# Nanobody variants against an ERCC4 domain-containing protein

The target is an ERCC4 domain-containing protein from Planctomycetota.

Target sequence: MKLSPTLIIDTREQAPFVFANLPSEPGTLDTGDYSVRGLEHLVAVERKSLDDLLACVGRERDRFKRELQRLRAYRFRLLIVEATAADLEQGAYPGGGEGARPLWRSKLTPAHVLGSLAAWTAQYTLPVWLGGTHDEAGRFAERFLYQAARTVAGEAEAVFG

Starting nanobody, numbered sequentially like the target: DVQLQASGGGSVQAGGSLRLSCVASQNLNSFTLMGWYRQVPGSQRERVALIYKDLLMYAGSVEGRFTISRDNAKNSIYLQMNNLKPEDSAVYYCRAYGSGDYWGQGTQVTVSS

Predicted complex (target, then binder):
Amino acid sequence: MKLSPTLIIDTREQAPFVFANLPSEPGTLDTGDYSVRGLEHLVAVERKSLDDLLACVGRERDRFKRELQRLRAYRFRLLIVEATAADLEQGAYPGGGEGARPLWRSKLTPAHVLGSLAAWTAQYTLPVWLGGTHDEAGRFAERFLYQAARTVAGEAEAVFG
Amino acid sequence: DVQLQASGGGSVQAGGSLRLSCVASQNLNSFTLMGWYRQVPGSQRERVALIYKDLLMYAGSVEGRFTISRDNAKNSIYLQMNNLKPEDSAVYYCRAYGSGDYWGQGTQVTVSS
């Protein structure tokens, strides 16, 4: 059987991925930015730009921890970060153009950021993917969402007859 | 006891279209799996198109040509069959599975060259 899932993009997502292979539609999600139609209670993908991640490590930490707690209810969950490991380890936190924020002017260090990701991965059983660019992250998110849908469909194979 | 009534079959030339309907005697929310199967005489019944927890699945031979849908208000599932081929000729059965496993009595589809 060929699976044809429709992806859900949360209506509040300001920088939506463009999915190359699967159809998508807008929807309202309780948690996360992306899901699969019919599996919204099982599948949640949270997208963070590098700037968003830095805010979550710092001033938005308590709000984000509440989001992380909600993510634990999802069988298929992913935090996808639009950065590379090198970006995080070397402290290369570009703000773009004139809005650039040098790391040395922040209390945030690579150790704080990496330590927070490690803590969240462990404490919330949260897969984290360092997805690189926006487009690279989008391609991985599409693959993850498809595999979540395929896993659910595969569990009912004996019933399909 | 759940009853399923399949309809919409008939004869059509290759390249044509048909729409199959299956009406259940109760609401569809109690079923985790619904869909269409087909059988050619002398062969086993094969999967055509399935709805499992709102996931849509198709046999490779019909993907892109057939569309399964449901209408909960009418207790119905449908199969829109486009670009029909002679090898699509079969008896089409609808199925609903949940606490029980129910089958319609079938509707004949015949596609001529």

All structures and binding effects described here are computed, and none has been measured.

## 1. M57Y

M57Y in CDR2 makes the nanobody far less likely to bind, by the model, than the starting design, which remains the reference. The methionine lies against target M1, L3 and F160, whereas the variant cannot be docked reliably. A rigid, bulky ring may not fit where the flexible chain does.

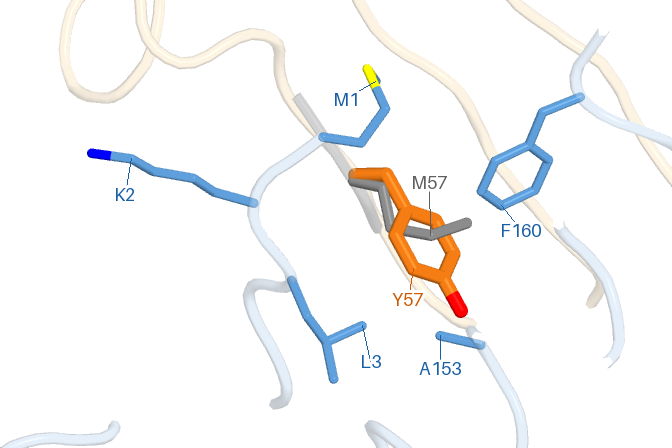
M57Y beside target M1, K2, L3, A153 and F160, with the old side chain gray, the new one orange and target residues blue. Each close-up shows one of several predicted models, with close polar atoms joined by dashes; the text counts only contacts that most of the models share.

## 2. Y97A

Y97A in CDR3 is predicted to be harmless but brings no gain, so the reference stands. The tyrosine touches target V159, and the alanine touches F160 instead. The ring appears dispensable here.

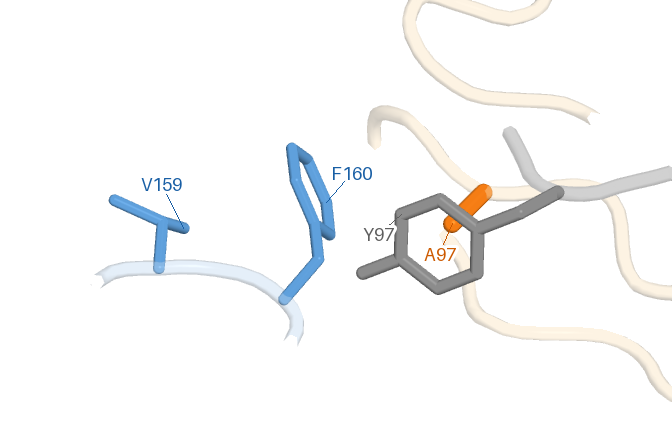
Y97A with target V159 and F160.

## 3. L33I+K53N+L56T

L33I+K53N+L56T leaves predicted affinity about level and is not kept. In CDR1, I33 trades target V159 for A156 while retaining F160. In CDR2, N53 gains a hydrogen bond to the target's G38 backbone, but T56 lacks the leucine's backbone bond to target S4. Gains and losses may cancel.

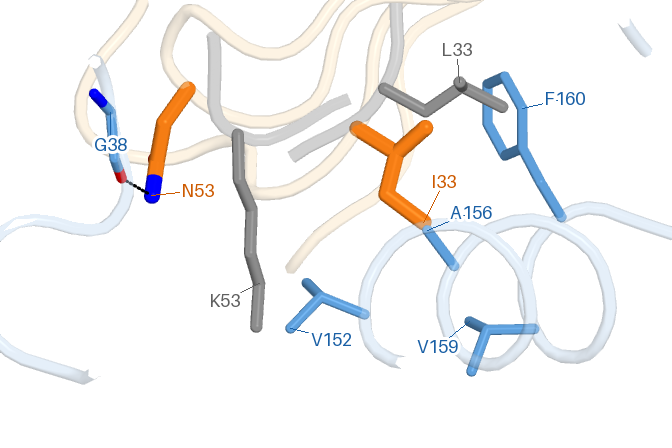
L33I and K53N with target G38, V152, A156, V159 and F160.

## 4. Y58W

With Y58W in CDR2, the modelled interaction gets stronger, and this variant becomes the reference. Tryptophan keeps the backbone hydrogen bond to target K2 and adds contact along K2, L3 and S4. Its larger ring probably helps by covering more of the target's N-terminal segment.

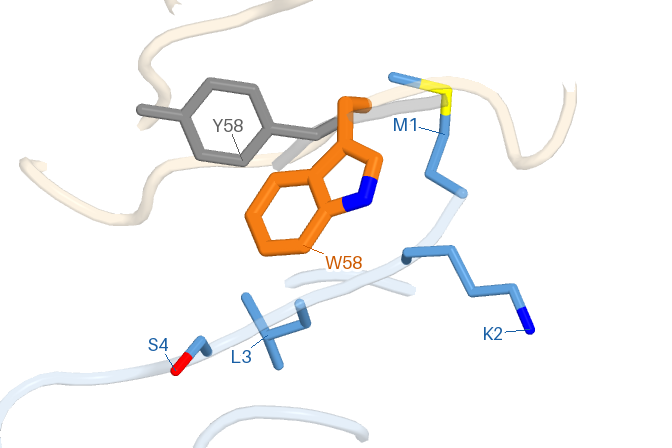
Y58W with target M1, K2, L3 and S4.

## 5. Y52K

Y52K in CDR2 underperforms the reference in silico by a wide margin and is dropped. The tyrosine rests on target V152, A156 and F160, while the lysine variant has no dependable placement. Losing that ring may be costly among the present CDR2 neighbours, though the contacts cannot establish the cause.

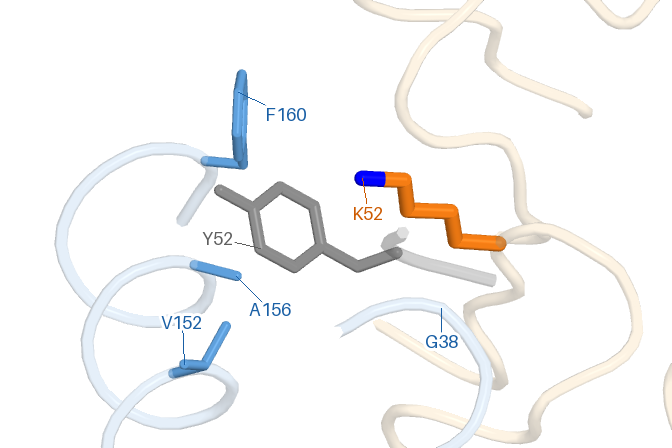
Y52K laid onto the earlier design's pose, with target G38, V152, A156 and F160.

## 6. Y97K

Predicted affinity decreases with Y97K, which is not adopted. Both side chains touch target F160, but framework R47 loses its hydrogen bond to the target's E157 backbone. Since alanine was tolerated, the cost may come from a charge beside hydrophobic F160 rather than from the missing ring.

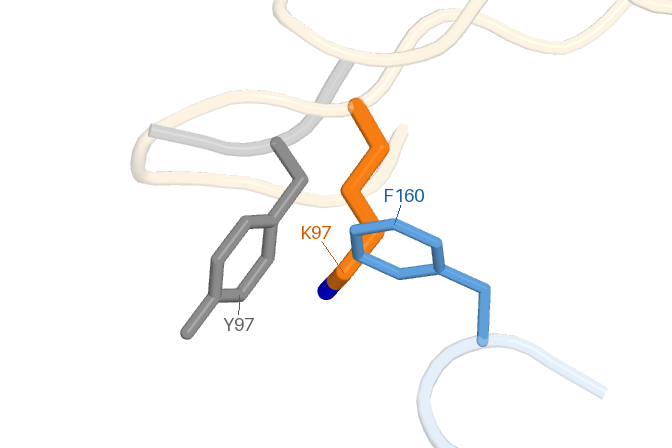
Y97K with target F160.

## 7. K53M+W58V+Y97I

K53M+W58V+Y97I is predicted to be very harmful, and the reference is unchanged. M53 and I97 preserve contact with target L39 and F160, respectively. V58 keeps the backbone bond to target K2 but gives up the tryptophan's coverage of K2, L3 and S4. That loss is a plausible cause, although this variant does not isolate it.

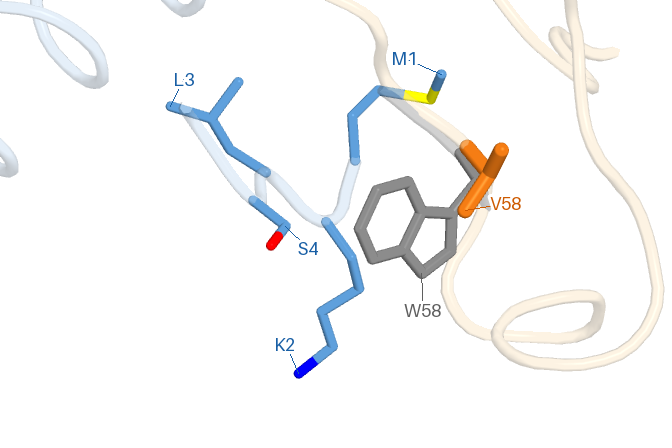
W58V with target M1, K2, L3 and S4.

## 8. K53Y+D54G+L56T

K53Y+D54G+L56T, all in CDR2, outperforms the reference in silico and takes its place. Y53 extends the lysine's contact with target L39 to L42, a good match for an aromatic ring. G54 forms a backbone hydrogen bond with target G38, which the aspartate only leaned against, perhaps because glycine bends more freely. T56, like the leucine, just grazes the target. The gain belongs to the set as a whole.

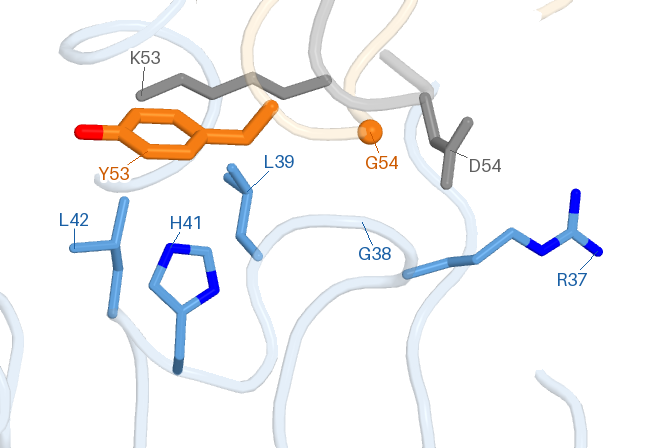
K53Y and D54G with target R37, G38, L39, H41 and L42.

## 9. Y53K+W58Y+Y97R

The modelled interaction gets much weaker with Y53K+W58Y+Y97R, so it is discarded. K53 leaves target L39 and L42 for a salt bridge with E155, close to the like charge of target R75. Y58 retains only the backbone bond to target K2. R97 hydrogen-bonds to the target's V159 backbone but loses F160. The new polar contacts apparently fail to repay the lost nonpolar ones.

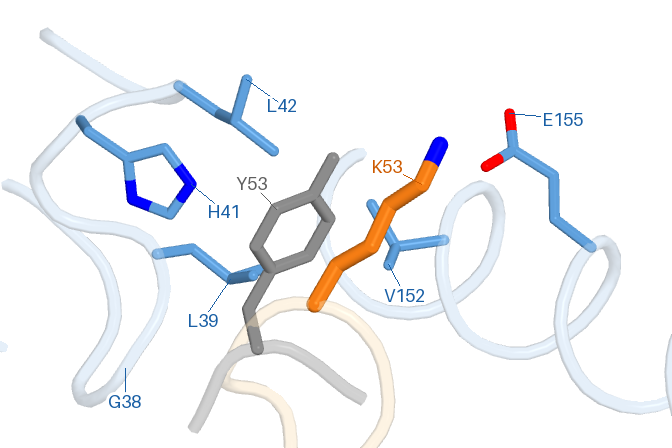
Y53K with target G38, L39, H41, L42, V152 and E155.

## 10. L33M

L33M makes little difference to predicted affinity, and leucine stays. The methionine holds on to target F160 but lets go of A156 and V159. Those additional contacts do not seem essential.

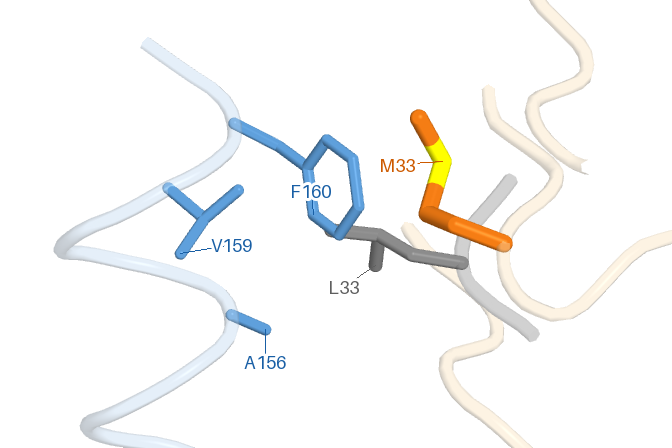
L33M with target A156, V159 and F160.

## 11. L50D

The CDR2 variant L50D performs about as well as the reference in silico and is not carried forward. Aspartate loses the leucine's contact with target M1 but still touches F160. Meanwhile, binder R47 gains a salt bridge with target E157, and binder Y52 a hydrogen bond to E155. These may offset the expected cost of a charge on a nonpolar surface.

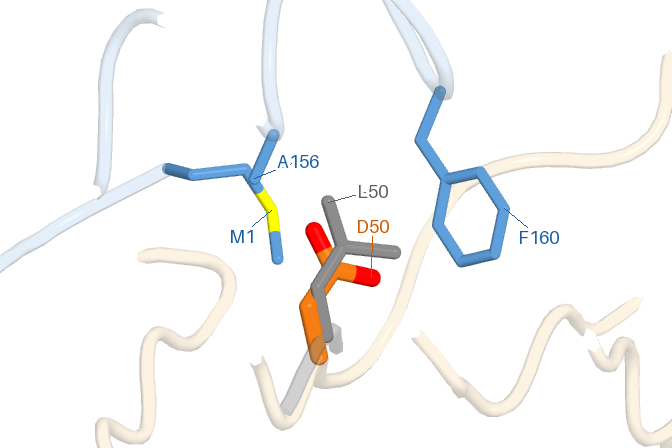
L50D with target M1, A156 and F160.

## 12. L33Y+R95K+Y97L

Predicted affinity decreases sharply with L33Y+R95K+Y97L, leaving the reference in place. Y33 loses target A156 and V159, and L97 also loses V159. In CDR3, K95 only brushes target F160, which the arginine lay against, and binder Y37 and L50 lose F160 too. A looser fit around the target's C-terminus may be responsible, but no single replacement can be blamed.

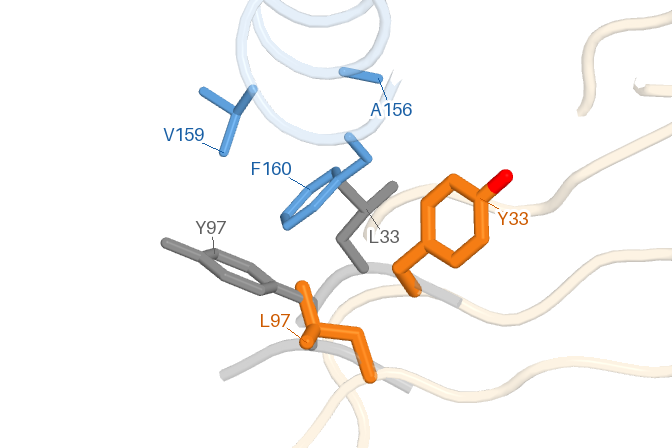
L33Y and Y97L with target A156, V159 and F160.

## 13. L50W+Y52P+L55Y

By the model, L50W+Y52P+L55Y is much less likely to bind, and it is set aside. In the reference, L50 meets target M1 and F160, Y52 meets V152 and A156, and L55 nestles among L3, L39, A149, V152 and A153. The variant yields no trustworthy complex. Larger rings could crowd these sites, and proline could distort CDR2.

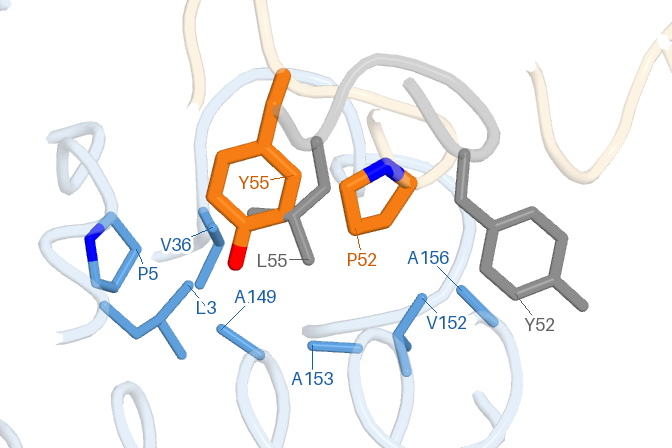
L55Y and Y52P with target L3, P5, V36, A149, V152, A153 and A156.

## 14. Y52K

On the current reference, Y52K is predicted to be helpful, and it is carried forward. Lysine keeps the tyrosine's contacts with target V152 and A156, presumably through its hydrocarbon stem, and binder Y53 now reaches V152. The same replacement fared far worse in variant 5, which lacked only K53Y+D54G+L56T. With those present, the ring at 52 has already left target F160 and position 53 is no longer positive, and either difference might explain the reversal.

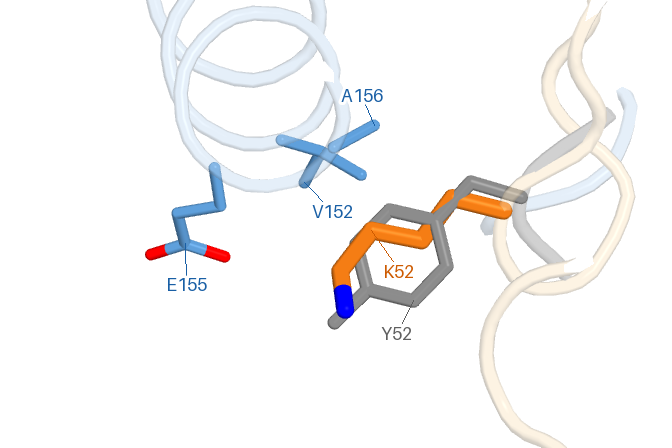
Y52K with target V152, E155 and A156.

## 15. L55V

The modelled interaction gets weaker with L55V, so leucine is retained. Valine still touches target L39 and V152 but loses L3, A149 and A153. It seems too short to fill this hydrophobic pocket, and a new salt bridge between framework E63 and target K2 does not make up the difference.

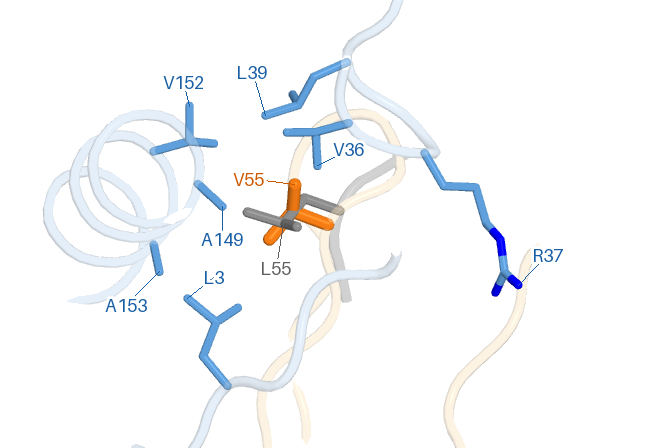
L55V with target L3, V36, R37, L39, A149, V152 and A153.

## 16. L50I+Y53N+L55V

L50I+Y53N+L55V greatly underperforms in silico and is not kept. In the reference, L50 touches target M1, A156 and F160, Y53 covers L39, H41, L42 and V152, and L55 fills its pocket. The variant's placement is too uncertain to read contacts from. Removing the ring at 53 may compound the cost already seen with L55V.

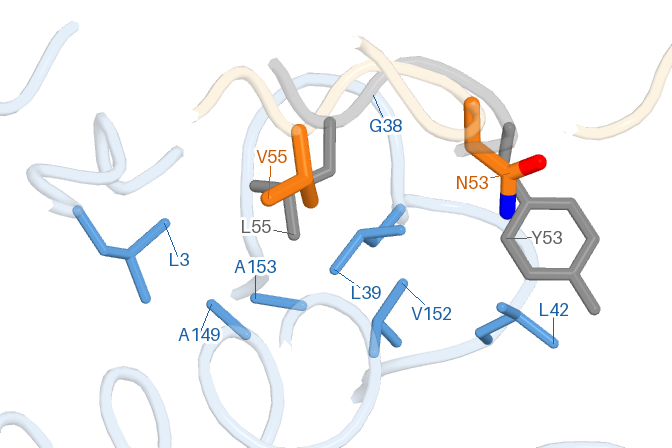
L55V and Y53N with target L3, G38, L39, L42, A149, V152 and A153.

## The resulting design

The best design overall is variant 14, which carries Y52K+K53Y+D54G+L56T+Y58W. Its predicted affinity is far above that of the start, and its interface is modelled with confidence.

Final sequence: DVQLQASGGGSVQAGGSLRLSCVASQNLNSFTLMGWYRQVPGSQRERVALIKYGLTMWAGSVEGRFTISRDNAKNSIYLQMNNLKPEDSAVYYCRAYGSGDYWGQGTQVTVSS

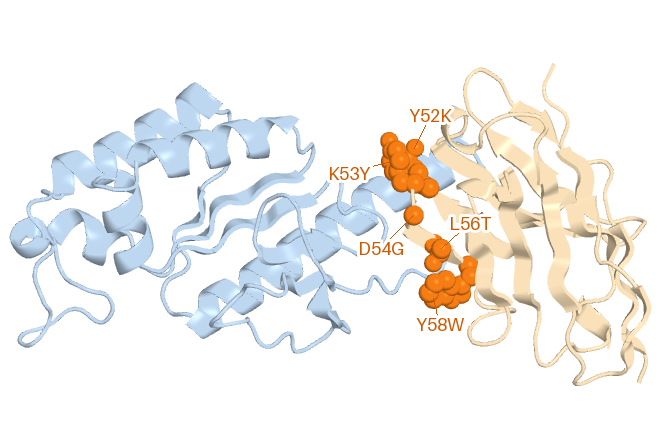
The whole final complex, with the target pale blue, the binder pale orange and side chains that differ from the start as orange spheres.

## What this target wants

The predictions favor a CDR2 that lays largely nonpolar side chains across the target's N-terminus, its G38–L42 loop and its C-terminal helix. At binder position 55 they favor leucine, long enough to span target L3, L39 and the helix. Flexible methionine suits 57, against target M1, A153 and A156, and tryptophan suits 58, where the backbone also bonds to target K2.

Tyrosine at binder 53, over target L39 and L42, and glycine at 54, bonded to target G38, are favored as a set with T56. Lysine at 52 is predicted to help only with that set in place.

Binder L33, Y37, L50, R95 and Y97 surround target F160, with Y37 and R47 hydrogen-bonding to its backbone. This region tolerates some change, since L33M, L50D and Y97A are each roughly neutral in silico.

The predictions argue against tyrosine at binder 57, valine at 55 and lysine at 97. On the less direct evidence of combined replacements, they also disfavor giving up the rings at 53 and 58, or introducing bulky rings and proline together at 50, 55 and 52.